A surface that mixes oily side chains with charged and polar ones sets a binder two tasks: cover the nonpolar atoms, and leave the polar groups with either water or a partner. That is the problem here, on the Tc1-like transposase DDE domain-containing protein from Hymenobacter. All structures below are computed rather than measured, so every effect on binding is a prediction.

The target sequence: MAQDPEDYADKAQRLAALQQVEKAGHIDLYYGDESGFCLTSALPYGWQFPGEQVATQPRHSQRFNVLGFYNATTNDLHTAAREGSLDAAFVIDALDAWAATRTRPTVLVLDNAKIHHAAAFQARLAAWEDQDVYVFYLPAYSPHLNKIETLWRKIKYEWLRPEAYLTFKTLKTAVWHILDRVGQQYTIQFAT

The starting minibinder, 63 residues long: LSEYKMTPEQEALAIRIFEDAEAKATKEELKEVKTADTMTGRINLLIEKGKLSYKDALKIIIV

Computed backbone of the complex, before any changes:
């Protein structure tokens, strides 16, 4: 693990500044991330179905991949999802659509995943800034600073019920049910 | 991944934004601003005193 302590301290201080500017009512602060859902990675209670056989698991993990932009203060969540892998073009299209909905200056916090640094993505930054949508990159190896990571953990390990994992179809249905209701039935109260 | 780093142009812009904001402040206000040990504290005080806009503050923070 190779975290630069000076870069970490500097970026953490800047993130805290963004949080204070949001608290003062002058920006919206969103956290962005990608998360995948599949049957083989999330049996949270060691569930044993009647007659369970290890060989009955799908040989190839079907994945439902979700891109989220999450406001931890309001619990607002914007999503775009598909069964294929998420590439830079997908993220750009989602960000373009989401940026068009912003009504005041907005900052999107992202990790340093390759797709967030792809040439096509970098080329779009100026256009988003012209719309008062700004990207802030976290320090390397700092998922604990990305508040949408807490949302993914709540979905995967608290809100999804074991029955969701019966089939890939039931999993997708359960995930969409929760995603559509973040900010309503499904909220996270973060420490102030 | 390679370390993200401020360009000389970005650094010059940040310095100019701070200098412009501080030039609008009185000596008493500057003394108070300089008691802040963090960039966050200085930004917040300059905004509170009406010397730094939120848009200019963002230009400093997101670099």

Mutations are always in the binder. Each design is compared with the parent sequence, meaning the best so far, which at first is the starting minibinder. A mutation is carried forward only if the calculation favors it.

Q: Ile61, in helix 4, lies against the target's Arg14, Ala17 and Leu18, and its backbone hydrogen-bonds to Arg14. What does Ile61 to Leu do?

A: The calculation has no real preference, so Ile61 stays. Leucine touches the same residues, though the hydrogen bond is lost. A nonpolar side chain of equal size probably covers this patch about as well.

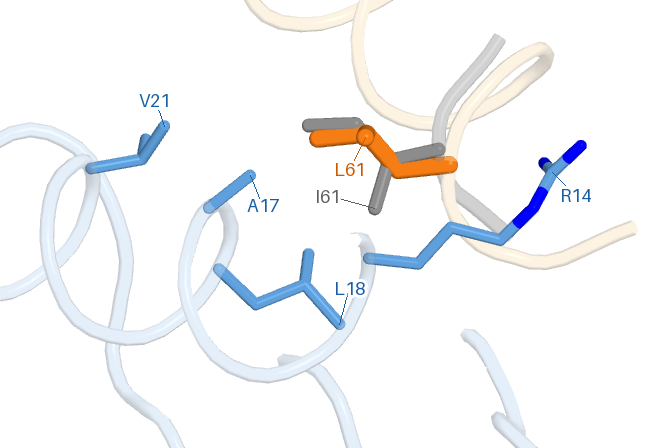
Ile61 to Leu, with the old side chain gray, the new one orange, and target residues Arg14, Ala17, Leu18 and Val21 blue. Only one of the repeated predictions is pictured each time, with dashes for its possible hydrogen bonds; only those that persist from model to model count as bonds in the text.

Q: Glu3, in the N-terminal loop, has no steady contact with the target. What comes of reversing its charge with Glu3 to Lys?

A: The design ranks level with the parent sequence. Lysine finds no lasting partner either. Binder Tyr54 trades the target's Val21 and His26 for Pro105, and binder Met39 leaves target Arg14, at no apparent net cost.

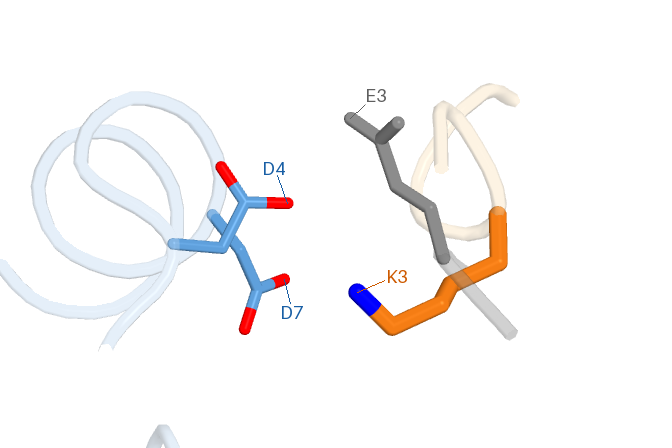
Glu3 to Lys near target Asp4 and Asp7, with the old binder overlaid on the new pose.

Q: Tyr4, in the same loop, only grazes the target's Asp7. How does Tyr4 to Thr fare?

A: It is neither favored nor disfavored. Threonine makes no steady contact, and binder Met39 loses target Arg14. In this pose the ring seems to contribute little.

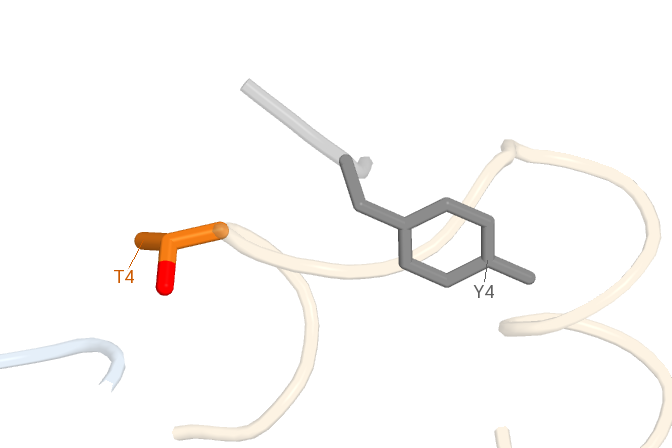
Tyr4 to Thr, with the old binder overlaid on the new pose.

Q: Leu58, in helix 4, rests on the target's Ile27, Val107 and Tyr134. What happens with Leu58 to Tyr?

A: The result is a tie, and Leu58 stays. The binder shifts, and tyrosine meets target Val21, Ile27, Pro105 and Tyr134. Other contacts turn over: binder Thr38 gains a hydrogen bond to target Gln13, for example, while binder Tyr54 loses its bond to target His26. Gains and losses may simply cancel.

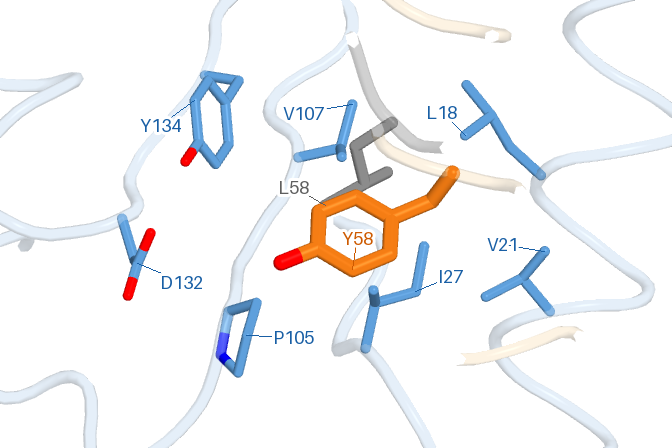
Leu58 to Tyr among target residues including Val21, Ile27, Pro105, Val107 and Tyr134.

Q: Glu3 to Gln removes the charge from that unpartnered loop residue while keeping its shape. What is the effect?

A: The prediction hardly moves. Glutamine also stays free of the target, and binder Tyr54 slips off target Val21.

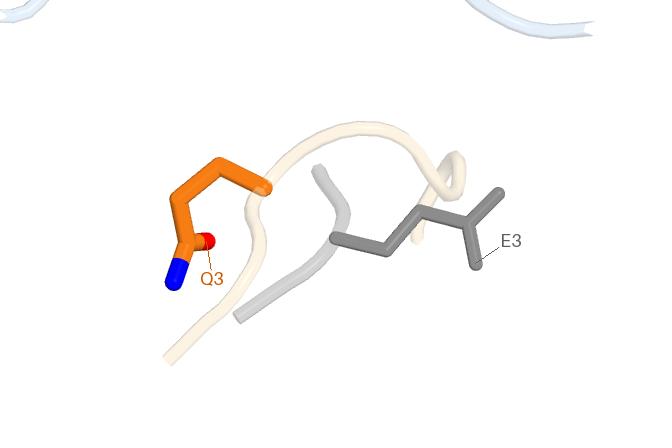
Glu3 to Gln, with the old binder superimposed on the new pose.

Q: Ile60, in helix 4, hydrogen-bonds through its backbone to the target's Arg14. How does Ile60 to Glu compare?

A: It is disfavored by the calculation, and the binder can no longer be placed reliably. Glutamate offers the same backbone, so the known contact does not explain this. Perhaps the isoleucine side chain supports the binder's own fold.

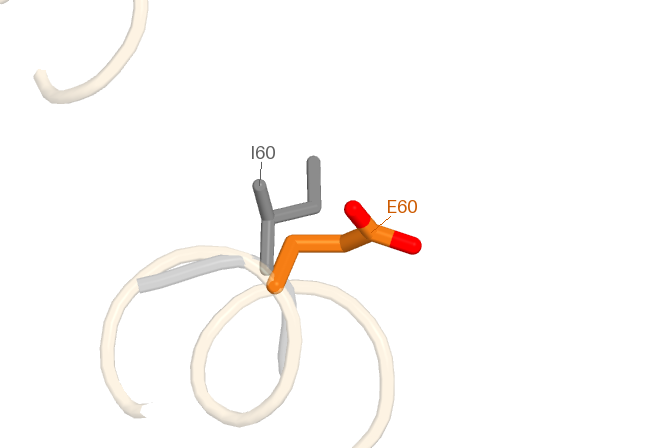
Ile60 to Glu, with no target residue near enough to be drawn.

Q: Thr38, in the loop before helix 3, touches the target's Gln13. What about Thr38 to Gln?

A: The calculation disfavors it, and Thr38 stays. No trustworthy pose emerges, so any reason is a guess. Threonine often caps the start of a helix, a job glutamine does poorly.

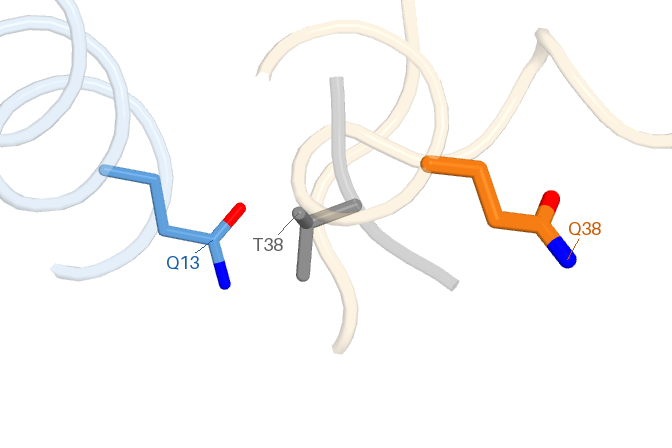
Thr38 to Gln beside target Gln13.

Q: Glu3 to Arg puts a long, positive side chain where glutamate has no steady partner. How does it rank?

A: About even with the parent sequence. Despite its reach, arginine does not settle on the target, and binder Met39 loses touch with target Arg14.

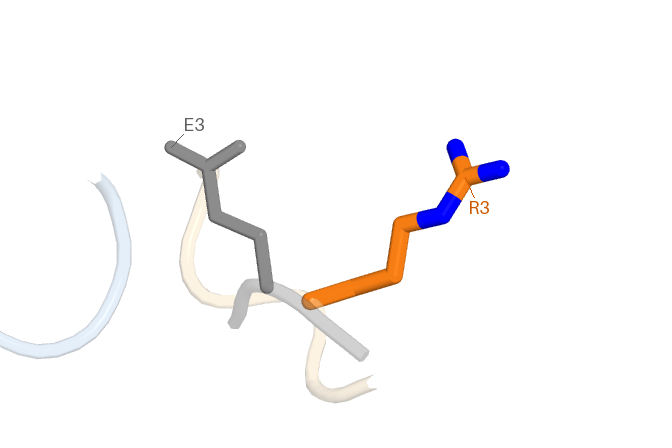
Glu3 to Arg, with the old binder overlaid on the new pose.

Q: Glu3 to Asp keeps the charge of this free loop residue on a shorter side chain. What follows?

A: The calculation is indifferent. Aspartate makes no steady contact, and the rest of the interface is unchanged.

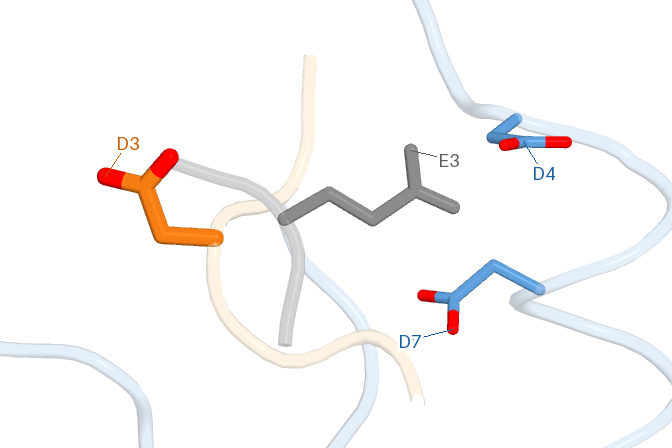
Glu3 to Asp near target Asp4 and Asp7.

Q: And Glu3 to Asn, which makes the same unengaged residue both shorter and neutral?

A: This too is a draw, and Glu3 stays. Asparagine finds no partner. Charge and length probably matter little here because none of these side chains engages the target.

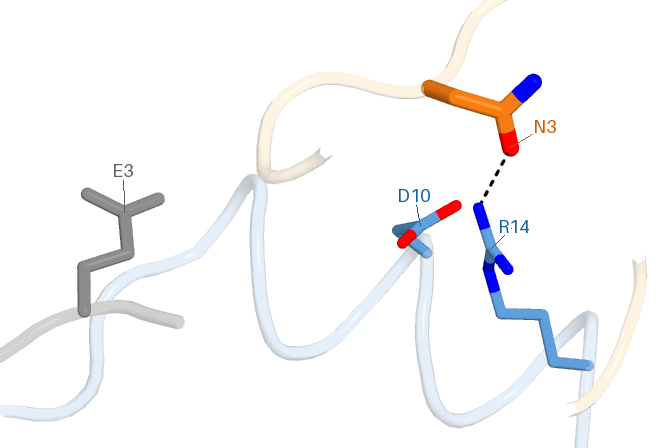
Glu3 to Asn near target Asp10 and Arg14, with the old binder superimposed on the new pose.

Q: Val63, at the tip of the C-terminal loop, just brushes the target's Lys11 and Arg14. What does Val63 to Pro do?

A: It is strongly favored by the calculation, and this design becomes the parent sequence. Proline nestles against target Arg14 and Phe136, and the pose shifts. Binder Tyr4 now lies on target Gln13 and Arg14, and the backbone of binder Lys5 hydrogen-bonds to target Asp10. In exchange, binder Met39 leaves target Arg14, and binder Tyr54 gives up target Val21 and its hydrogen bond to His26.

Proline restricts the backbone and offers a ring that sits well against aromatic side chains. It may turn a loose end into an anchor, though the newly engaged N-terminal loop could supply part of the gain.

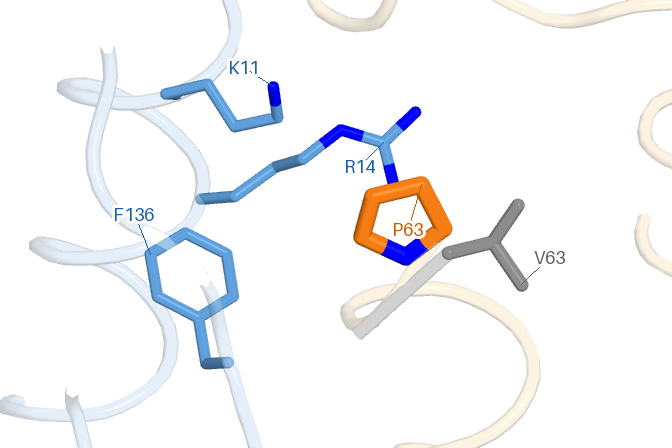
Val63 to Pro with target Lys11, Arg14 and Phe136.

Q: With loop residue Tyr4 now on the target's Gln13 and Arg14, what is the effect of Tyr4 to Phe?

A: The calculation favors it, and Phe4 joins Pro63 in the parent sequence. The ring keeps both neighbors and adds target Ala17, which binder Ile61 relinquishes. Binder Asn44 also reaches target Val21 and Ala24, and binder Tyr54 leans on target His26. Without a hydroxyl needing water or a partner, the ring may settle more easily by the alanine. Threonine was tested when this position scarcely met the target, which could be why losing the ring cost nothing then.

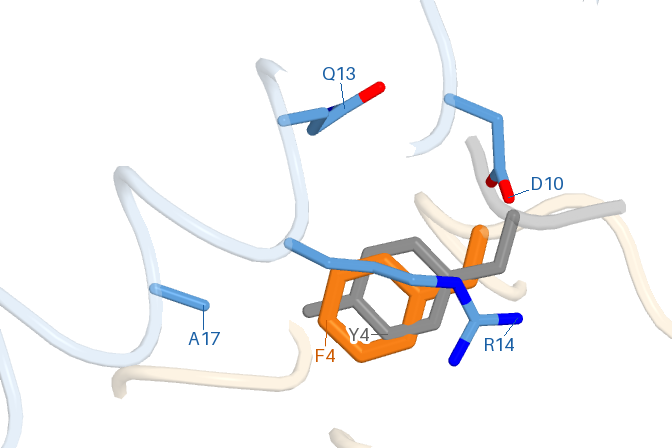
Tyr4 to Phe with target Asp10, Gln13, Arg14 and Ala17.

Q: Asn44, in helix 3, sits against the target's Val21 and Ala24. How does Asn44 to Ile fare?

A: This design is favored, and Ile44 is carried forward. Isoleucine covers target Gln20 as well as Val21 and Ala24. New hydrogen bonds join binder Glu48 to target His26, and binder Lys55 to the backbone of target Glu129. Valine and alanine side chains cannot hydrogen-bond with an amide, so a hydrocarbon is probably the better match.

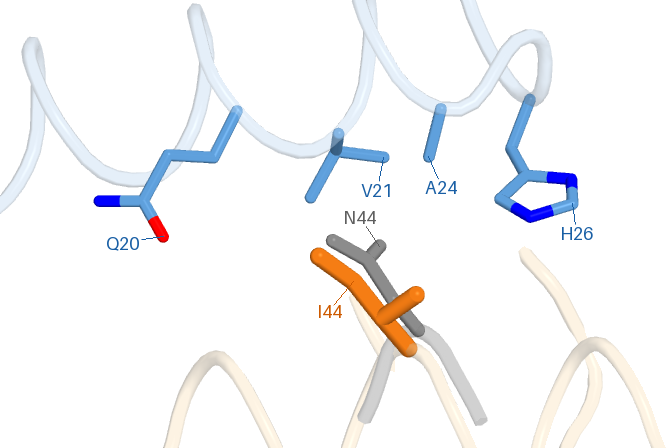
Asn44 to Ile with target Gln20, Val21, Ala24 and His26.

Q: Glu48, also in helix 3, holds that hydrogen bond to the target's His26. What happens with Glu48 to Asp?

A: The two rank about equally, so Glu48 remains. Aspartate bonds to the same histidine, suggesting that either length of acid can reach it.

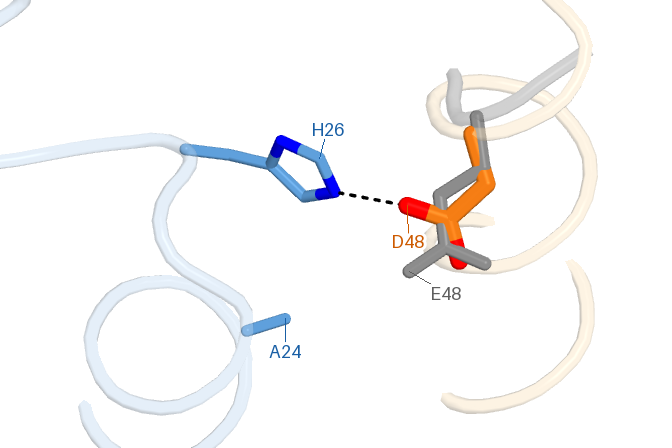
Glu48 to Asp with target Ala24 and His26.

Q: Ile62, in the C-terminal loop, presses on the target's Val107 and Phe136. What comes of trimming it by one carbon, Ile62 to Val?

A: The mutation is disfavored by the calculation and is dropped. Valine keeps target Phe136 and touches Leu18, but loses Val107. The extra carbon probably helps fill this nonpolar patch on the target's strands.

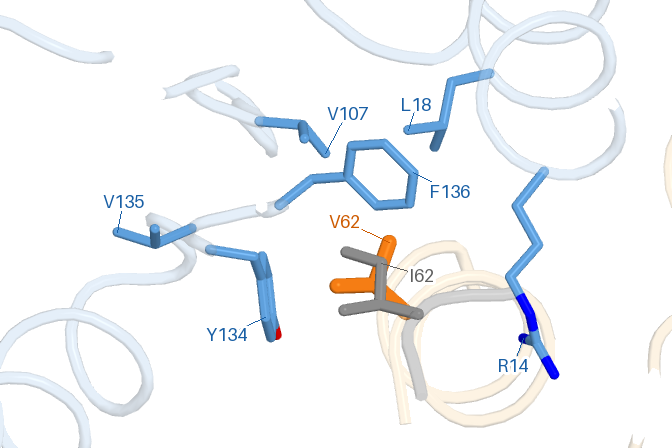
Ile62 to Val among target residues including Leu18, Val107, Tyr134 and Phe136.

Q: Tyr54, in helix 4, contacts the target's His26 and Pro105. How does Tyr54 to Val compare?

A: Valine is favored by the calculation and is kept. It touches only target Pro105, so the contacts alone do not account for the gain. A compact side chain may fit more comfortably beside these target loops.

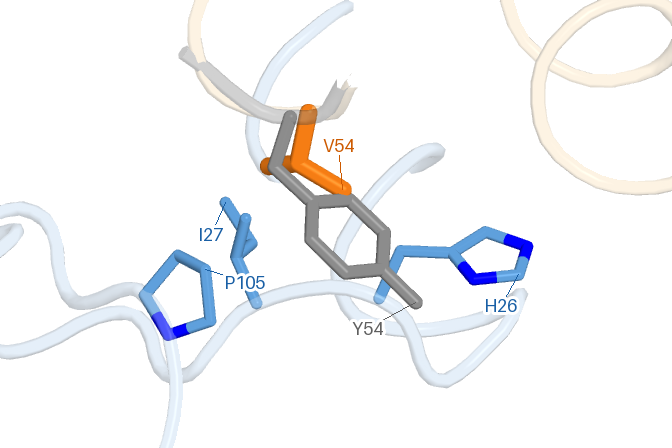
Tyr54 to Val with target His26, Ile27 and Pro105.

The best design overall combines Val63 to Pro, Tyr4 to Phe, Asn44 to Ile and Tyr54 to Val. It is strongly favored over the start, and its interface is predicted with confidence.

Its sequence: LSEFKMTPEQEALAIRIFEDAEAKATKEELKEVKTADTMTGRIILLIEKGKLSVKDALKIIIP

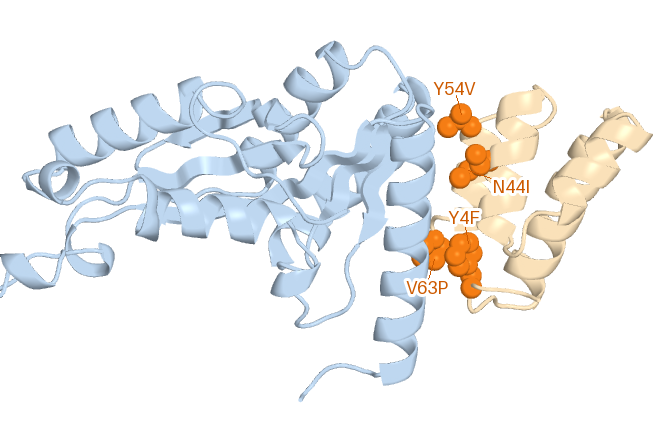
The whole final complex, with the target pale blue, the binder pale orange, and side chains that differ from the start as orange spheres.

What the predictions favor against this target is well-fitted nonpolar packing, accompanied by hydrogen bonds. The binder's C-terminal end carries much of it. Leu58, Ile62 and Pro63 together cover the target's Val107, Tyr134 and Phe136, while Ile61 lies on target Arg14 and Leu18. Proline at 63 gives the largest single gain, and isoleucine is preferred to valine at 62. Position 61 also accepts leucine and position 58 tyrosine, at least in the starting design.

Along the target helix from Gln13 to Ala24, the predictions favor phenylalanine at binder position 4 and isoleucine at 44, with binder Thr40 also in contact. Beside target Pro105, they prefer a compact valine at 54. Among the polar links, the backbones of binder Lys5, Ile60 and Ile61 all bond to target Arg14, an acid at 48 meets target His26, and binder Lys55 reaches target Glu129 and Tyr134.

The predictions argue against glutamate at 60, glutamine at 38 and a shortened side chain at 62, and they offer no reward for the changes of charge or length at position 3, which has no steady hold on the target.